The target is the holin from Rhodobacterales.

Target sequence: MFDKPITYYIALGTGALIVVDRHKGKPFRSRALIAAISAGIGHSTAPDIAAYLGRSETLAVMIMTALGYLIMDGLWALFSDREWLKEFIRAKIGGGK

Starting minibinder sequence: PSKEEKLKIIINILKNLKSGSKTALKFLKKAEKKEAEKEDELDEDDEYFKELIPEQIKKHKAPIIILEDLIEIYEEKLEEVKSN

This is the structural model for those sequences.
């Protein structure tokens, strides 16, 4: 059974529809796959995002579902600069040697 | 929140992104298997979908590696903060 309020699942669905709309011009099966991937990311990250932002899980799941695929695509693009990224993060958090 | 608490939240976010990427790979591999079992004639949408799956598998493997790197860096910093 569902363990979240219905408004949470409405928000997740809204985020998924945003993903579908942003991928117009692709076949529906392809848009659905991308949206499903993004929804999985949104659902798995929502509690921690809500805690970090001081906002509801309902808002967090909508935001993260809408952005989830884009975030993963960006991480893929950053893979070619993997060593630079590691050095940048170390310097940013002040733990560099 | 304290610096220690902020670091713990960031690490949890990164771990959940990694977990989400692994779940996406499971879903993509199931979709790949289902498409490989098709023996019907393929239309334009079927061909696009078959090409999309390998691309998406590749796009979710590399982020796992980056996320593992970032988790290591942030856990290292967390231990430093806890020791001070």
């Amino acid at each position: 059974m569902f363990d979240k309020p219905i408004t949470y699942y409405i928000a997740l669905g809204t985020g998924a529809l945003i993903v579908v709309d942003r991928h117009k011009g692709k076949p529906f099966r392809s848009r659905a796959l991308i949206a499903a991937i993004s929804a999985g990311i949104g659902h798995s990250t929502a509690p921690d995002i809500a805690a970090y932002l001081g906002r509801s899980e309902t808002l967090a799941v909508m935001i993260m579902t809408a952005l989830g695929y884009l975030i993963m695509d960006g991480l893929w693009a950053l893979f070619s600069d993997r060593e630079w990224l590691k050095e940048f993060i170390r310097a940013k958090i002040g733990g560099g040697k | 929140p304290s610096k220690e608490e902020k670091l713990k939240i960031i690490i949890n976010i990164l771990k959940n992104l990694k977990s989400g990427s692994k779940t996406a790979l499971k879903f993509l591999k199931k979709a790949e298997k289902k498409e490989a079992e098709k023996e019907d004639e393929l239309d334009e949408d079927d061909e696009y979908f078959k090409e999309l799956i390998p691309e998406q598998i590749k796009k979710h493997k590399a982020p796992i590696i980056i996320l593992e790197d970032l988790i290591e860096i942030y856990e290292e910093k967390l231990e430093e903060v806890k020791s001070n």

Every structure and effect described here was computed by modelling the complex, not measured.

## Candidate 1: positions 3, 38, 62 and 76

The first candidate changed K to L at position 3, K to V at 38, A to E at 62 and E to V at 76. It was predicted to bind more weakly than the template, the best design so far, which here was the starting sequence.

No reliable bound structure emerged. In the template, binder A62 lay against target W76 and F79, an unpromising place for a charge, and binder E76 formed a salt bridge with target R90 that valine could not make. Binder K3 only grazed target I93, and K38 sat near the like charge of target R29. No single substitution could be blamed, and none was kept.

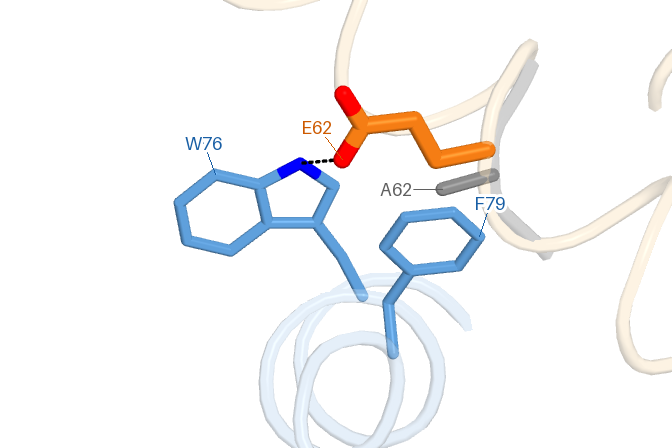
A to E at position 62 beside target W76 and F79, with the old side chain gray, the new one orange and target residues blue. Here and below, any dashes link polar atoms that lie close in one sampled model; the text counts only contacts that most of the models share.

## Candidate 2: position 66

Compared with the template, the binder carrying I to L at position 66 showed essentially no change in predicted affinity.

In the binder's second helix, isoleucine had touched target L75, L78 and F79, whereas leucine reached L78, R82 and L85. These similar hydrophobic side chains apparently traded one patch for another, and the template stayed.

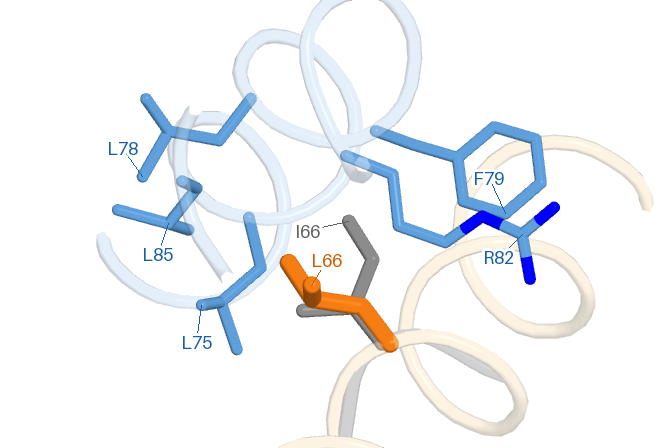
I to L at position 66, with target L75, L78, F79, R82 and L85.

## Candidate 3: positions 20, 63, 74 and 77

With G to S at position 20, P to M at 63, Y to F at 74 and K to E at 77, the modelled complex strengthened.

Binder S20 brushed target G40, I41 and S44, where glycine had made no steady contact. M63 kept proline's contacts with target M72 and L75 but not W76, and F74 lay on target I89 and I93 as tyrosine had. E77 still touched I93 but lacked lysine's hydrogen bond to its backbone, which binder K3 now made. Removing a proline from a helix, or a hydroxyl from a hydrophobic patch, might have helped, but neither was tested alone. All four substitutions entered the new template.

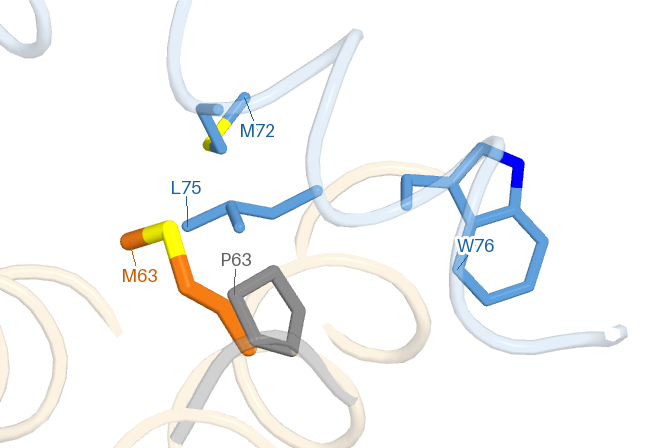
P to M at position 63, with target M72, L75 and W76.

## Candidate 4: position 62

Substituting A to L at position 62 pushed predicted binding downward.

Alanine's methyl group had rested against target W76 and F79, and with leucine the complex could not be modelled confidently. Since leucine is also hydrophobic, the likely problem was too little room beside those rings. Alanine was retained.

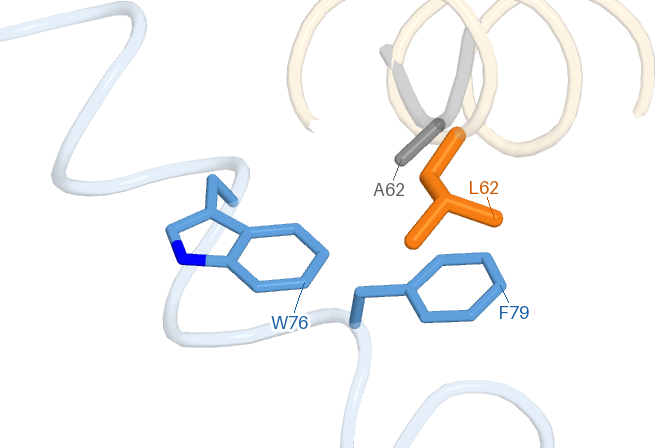
A to L at position 62, with target W76 and F79.

## Candidate 5: positions 45, 46, 62 and 77

The variant with D to G at position 45, D to A at 46, A to K at 62 and E to D at 77 showed greatly reduced predicted binding.

It gave no dependable structure and was dropped. Binder D45 had touched target P27, D46 had formed a salt bridge with target R29, and E77 had touched target I93. Losing that bridge and crowding target W76 and F79 with lysine were both plausible, but inseparable, causes.

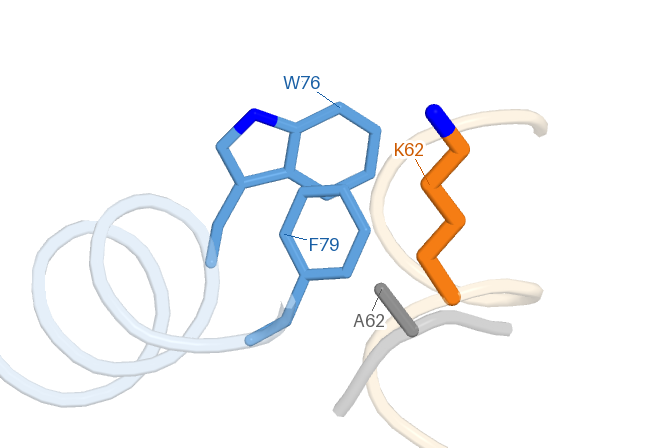
A to K at position 62, with target W76 and F79.

## Candidate 6: position 49

The next candidate changed F to N at position 49. It was predicted to bind far more weakly than the template.

The phenylalanine, in the second helix, had covered target R29 and L33. Asparagine is smaller and polar, and left the binder without a convincing placement. The ring probably supplied essential nonpolar packing, and it stayed.

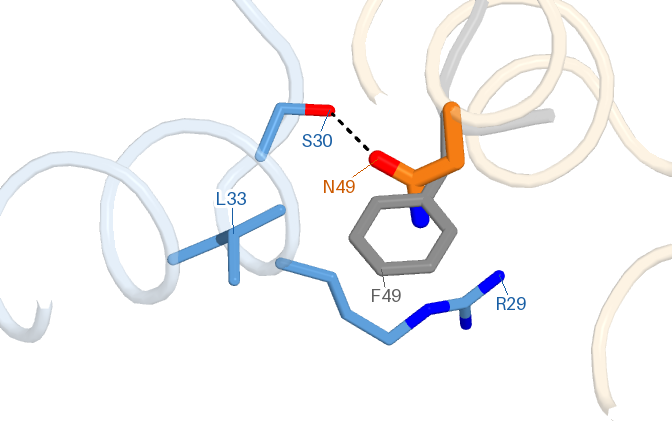
F to N at position 49, with target R29, S30 and L33.

## Candidate 7: position 17

Relative to the template, the binder carrying L to H at position 17 had about the same predicted affinity.

This first-helix leucine had touched target I41 and T45. Histidine kept only I41, while binder I13 picked up T45, perhaps compensating. The template was unchanged.

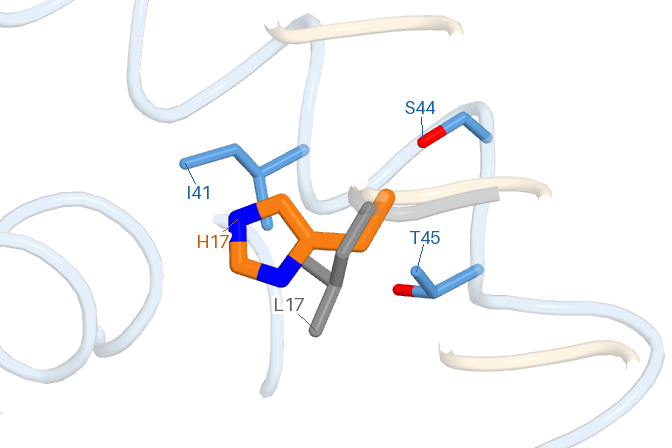
L to H at position 17, with target I41, S44 and T45.

## Candidate 8: position 52

Owing to L to F at position 52, the predicted complex grew stronger.

Leucine had packed against target S30 and L33, and phenylalanine extended this to I34. The broader ring seemed to cover the mostly hydrophobic patch better, even though binder H60 lost contact with target I37. This candidate became the template.

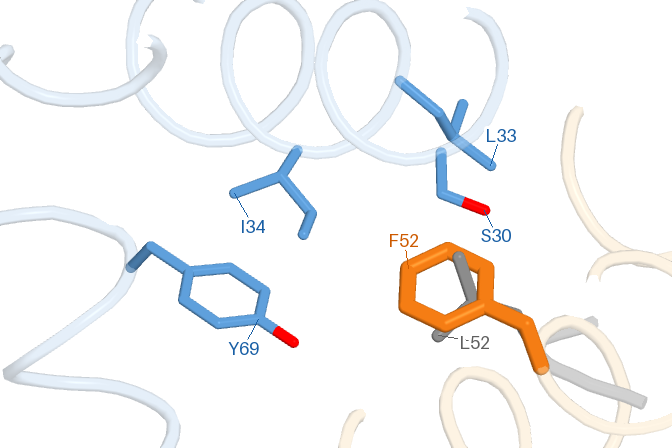
L to F at position 52, with target S30, L33, I34 and Y69.

## Candidate 9: position 3

Changing K to Q at position 3 left predicted binding about where it was.

Lysine, near the start of the first helix, had donated a hydrogen bond to the backbone of target I93. Glutamine made no lasting contact, suggesting that this peripheral bond contributed little. The template kept lysine.

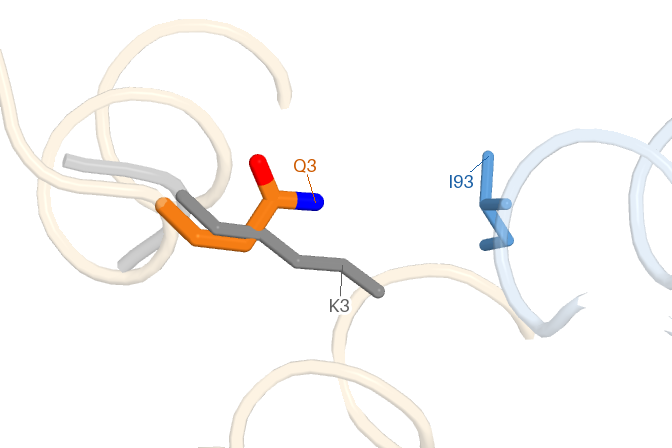
K to Q at position 3, with target I93.

## Candidate 10: positions 13, 62, 65 and 66

The variant with I to Y at position 13, A to M at 62, I to N at 65 and I to Y at 66 showed sharply reduced predicted binding.

No trustworthy structure resulted, and it was discarded. Binder I13 had touched target D48 and I49, while A62, I65 and I66 had surrounded target F79. Added bulk at 13, 62 or 66 may have clashed, and polar N65 may have packed poorly, but their shares were unknown.

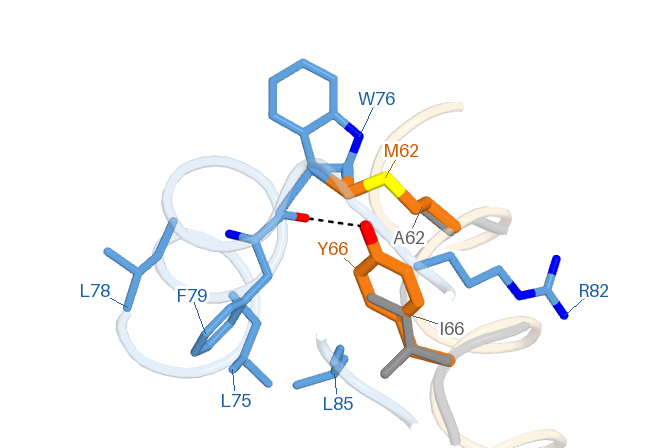
I to Y at position 66 and A to M at 62, with target L75, W76, L78, F79, R82 and L85.

## Candidate 11: positions 35, 38, 59 and 73

This candidate combined E to D at position 35, K to D at 38, K to E at 59 and I to L at 73. It was expected to bind much more weakly than the template.

Its placement was uncertain. Previously, binder E35 had paired with target R29, K59 had paired with target D73, and I73 had lain against target K86 and R90. Aspartate at 38 should have suited nearby R29, but any benefit could have been outweighed by shortening the acid at 35 or reversing the charge at 59. Nothing was carried forward.

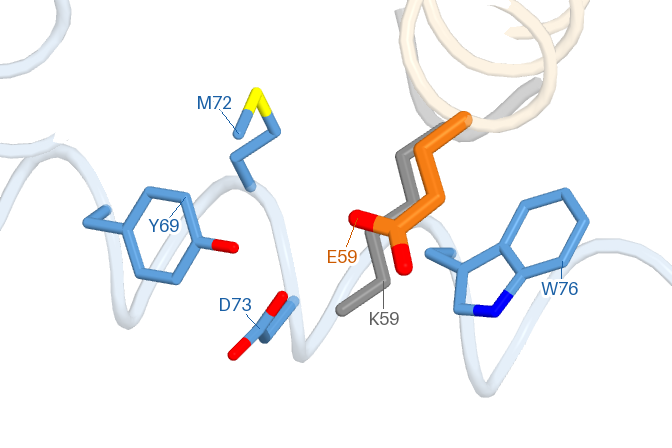
K to E at position 59, with target Y69, M72, D73 and W76.

## Candidate 12: position 45

Against the template, the binder carrying D to V at position 45 lost predicted affinity.

Both side chains touched target P27, so the contacts did not explain the result. Valine may have been less comfortable near the start of the second helix, where aspartate is often favorable. Aspartate remained.

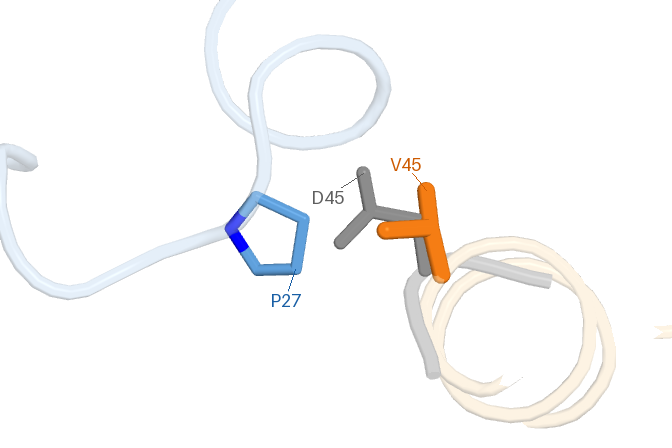
D to V at position 45, with target P27.

## Candidate 13: position 63

As a result of M to H at position 63, the modelled complex weakened.

Histidine kept methionine's contacts with target M72 and L75, added W76 and hydrogen-bonded to the M72 backbone, while binder K59 lost touch with M72. Despite the new contacts, a rigid, polar ring probably suited this hydrophobic site less than flexible methionine, which was kept.

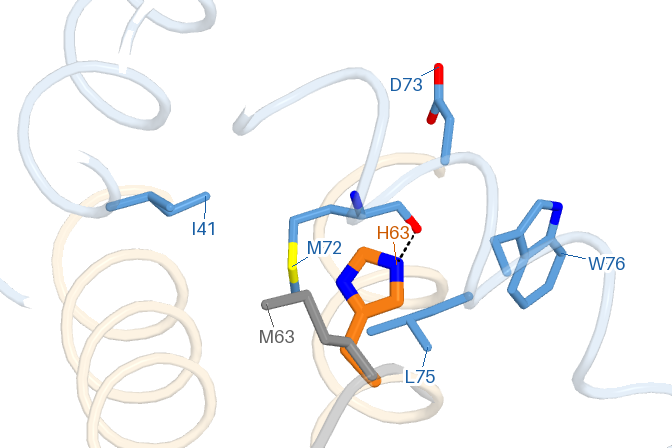
M to H at position 63, with target I41, M72, D73, L75 and W76.

## Candidate 14: position 59

On its own, K to E at position 59 drove predicted binding steeply downward.

Lysine had lain along target M72 and W76 and formed a salt bridge with target D73. Glutamate still touched W76 but lost M72 and placed a negative charge beside D73. Turning attraction into repulsion was the likely cause, and might alone have accounted for candidate 11. Lysine stayed.

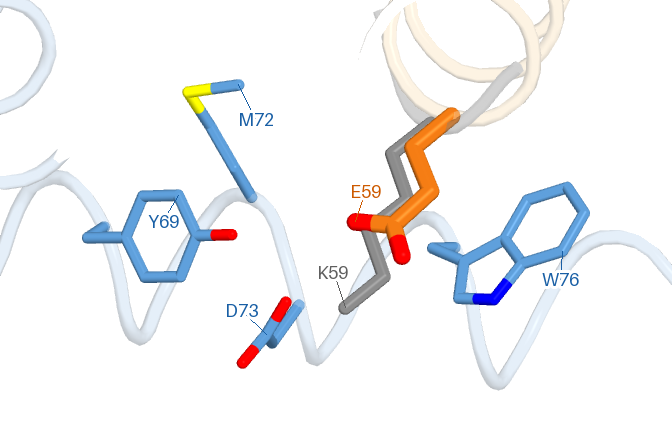
K to E at position 59, with target Y69, M72, D73 and W76.

## Candidate 15: position 52

The variant with F to Y at position 52 showed much poorer predicted binding.

Tyrosine touched the same target residues, S30, L33 and I34. However, binder Q56 lost its hydrogen bond and packing with target Y69, and binder K59 lost target M72. The added hydroxyl may have been hard to accommodate, disturbing contacts farther along the helix. Phenylalanine remained.

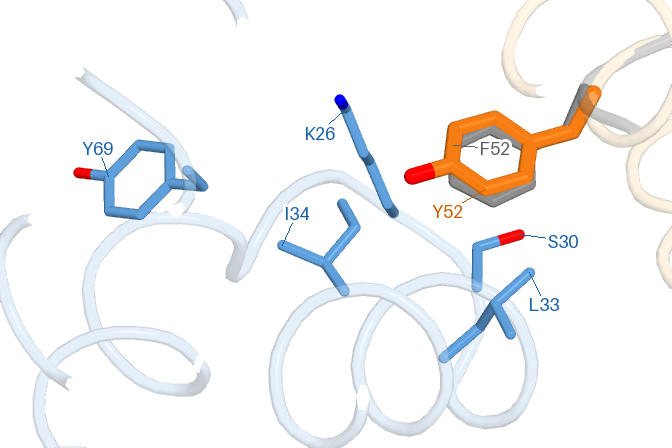
F to Y at position 52, with target K26, S30, L33, I34 and Y69.

## Candidate 16: position 13

The next candidate changed I to L at position 13. It was predicted to bind more strongly than the template.

Leucine preserved the packing on target D48 and I49 and also reached T45. Binder N12 gained a hydrogen bond to D48 and H60 regained target I37, although N16 lost its bond to the backbone of target S44. Leucine's different branching perhaps seated the first helix better. This became the template.

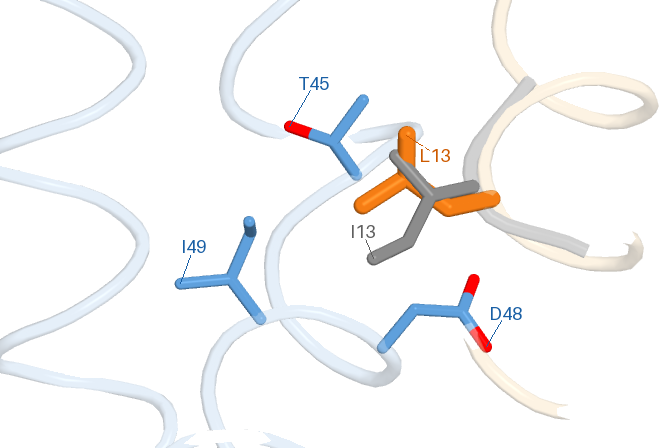
I to L at position 13, with target T45, D48 and I49.

## Candidate 17: position 12

Compared with the template, the binder carrying N to S at position 12 showed little change in computed affinity.

Serine kept the hydrogen bond to target D48 but not asparagine's packing against it, while binder N16 and S20 gained bonds to the target backbone. Either small polar side chain seemed adequate, and asparagine stayed.

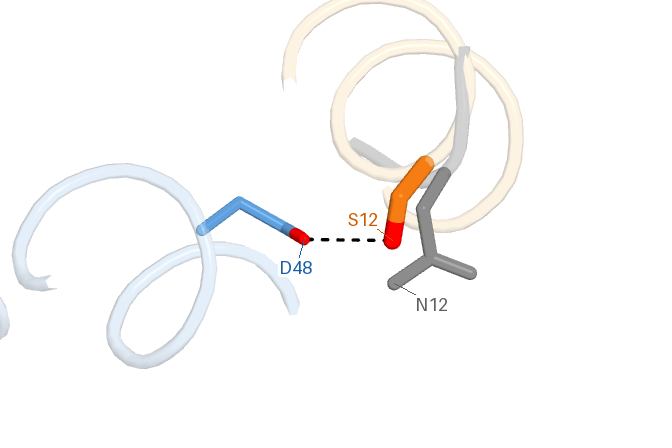
N to S at position 12, with target D48.

## Candidate 18: position 63

With M to Y at position 63, the predicted complex weakened greatly.

Like histidine, tyrosine bonded to the backbone of target M72 and touched M72 and W76, but it lost L75. Binder L17, Q56 and K59 also lost packing on target I41, Y69 and M72, respectively. The larger ring probably fitted even less well, and it was not adopted.

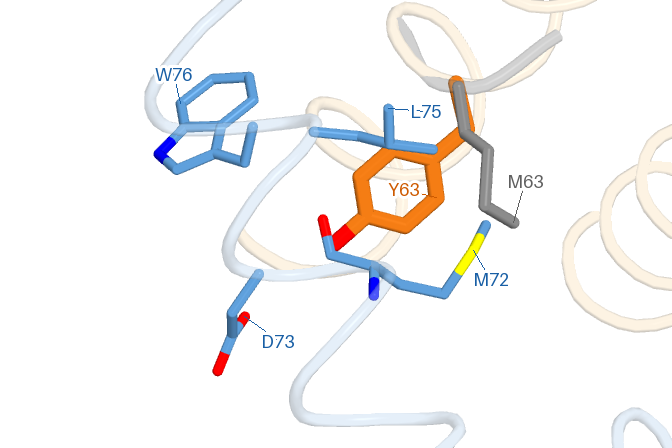
M to Y at position 63, with target M72, D73, L75 and W76.

## What the predictions favored

The best design was candidate 16, with a confidently modelled interface and far stronger predicted binding than the start. It carried I to L at position 13, G to S at 20, L to F at 52, P to M at 63, Y to F at 74 and K to E at 77.

Final sequence: PSKEEKLKIIINLLKNLKSSSKTALKFLKKAEKKEAEKEDELDEDDEYFKEFIPEQIKKHKAMIIILEDLIEIFEEELEEVKSN

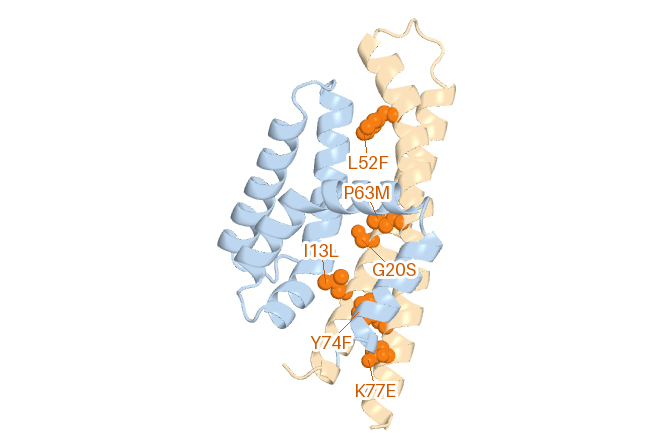
The final complex, with the target pale blue, the binder pale orange and side chains that differ from the start as orange spheres.

The predictions favored well-fitted hydrophobic side chains along both binder helices: phenylalanine at 49 and 52 over the patch around target L33, flexible methionine at 63 against target M72 and L75, small alanine at 62 beside target W76 and F79, and leucine at 13 by target T45, D48 and I49. They also favored lysine at 59 opposite target D73, and aspartate over valine at 45. Binder positions 3, 12, 17 and 66 tolerated the alternatives tried.

The changes to avoid were a small polar residue at 49, a hydroxyl on the ring at 52, a negative charge at 59, extra bulk at 62 and polar rings at 63, even when they added a hydrogen bond.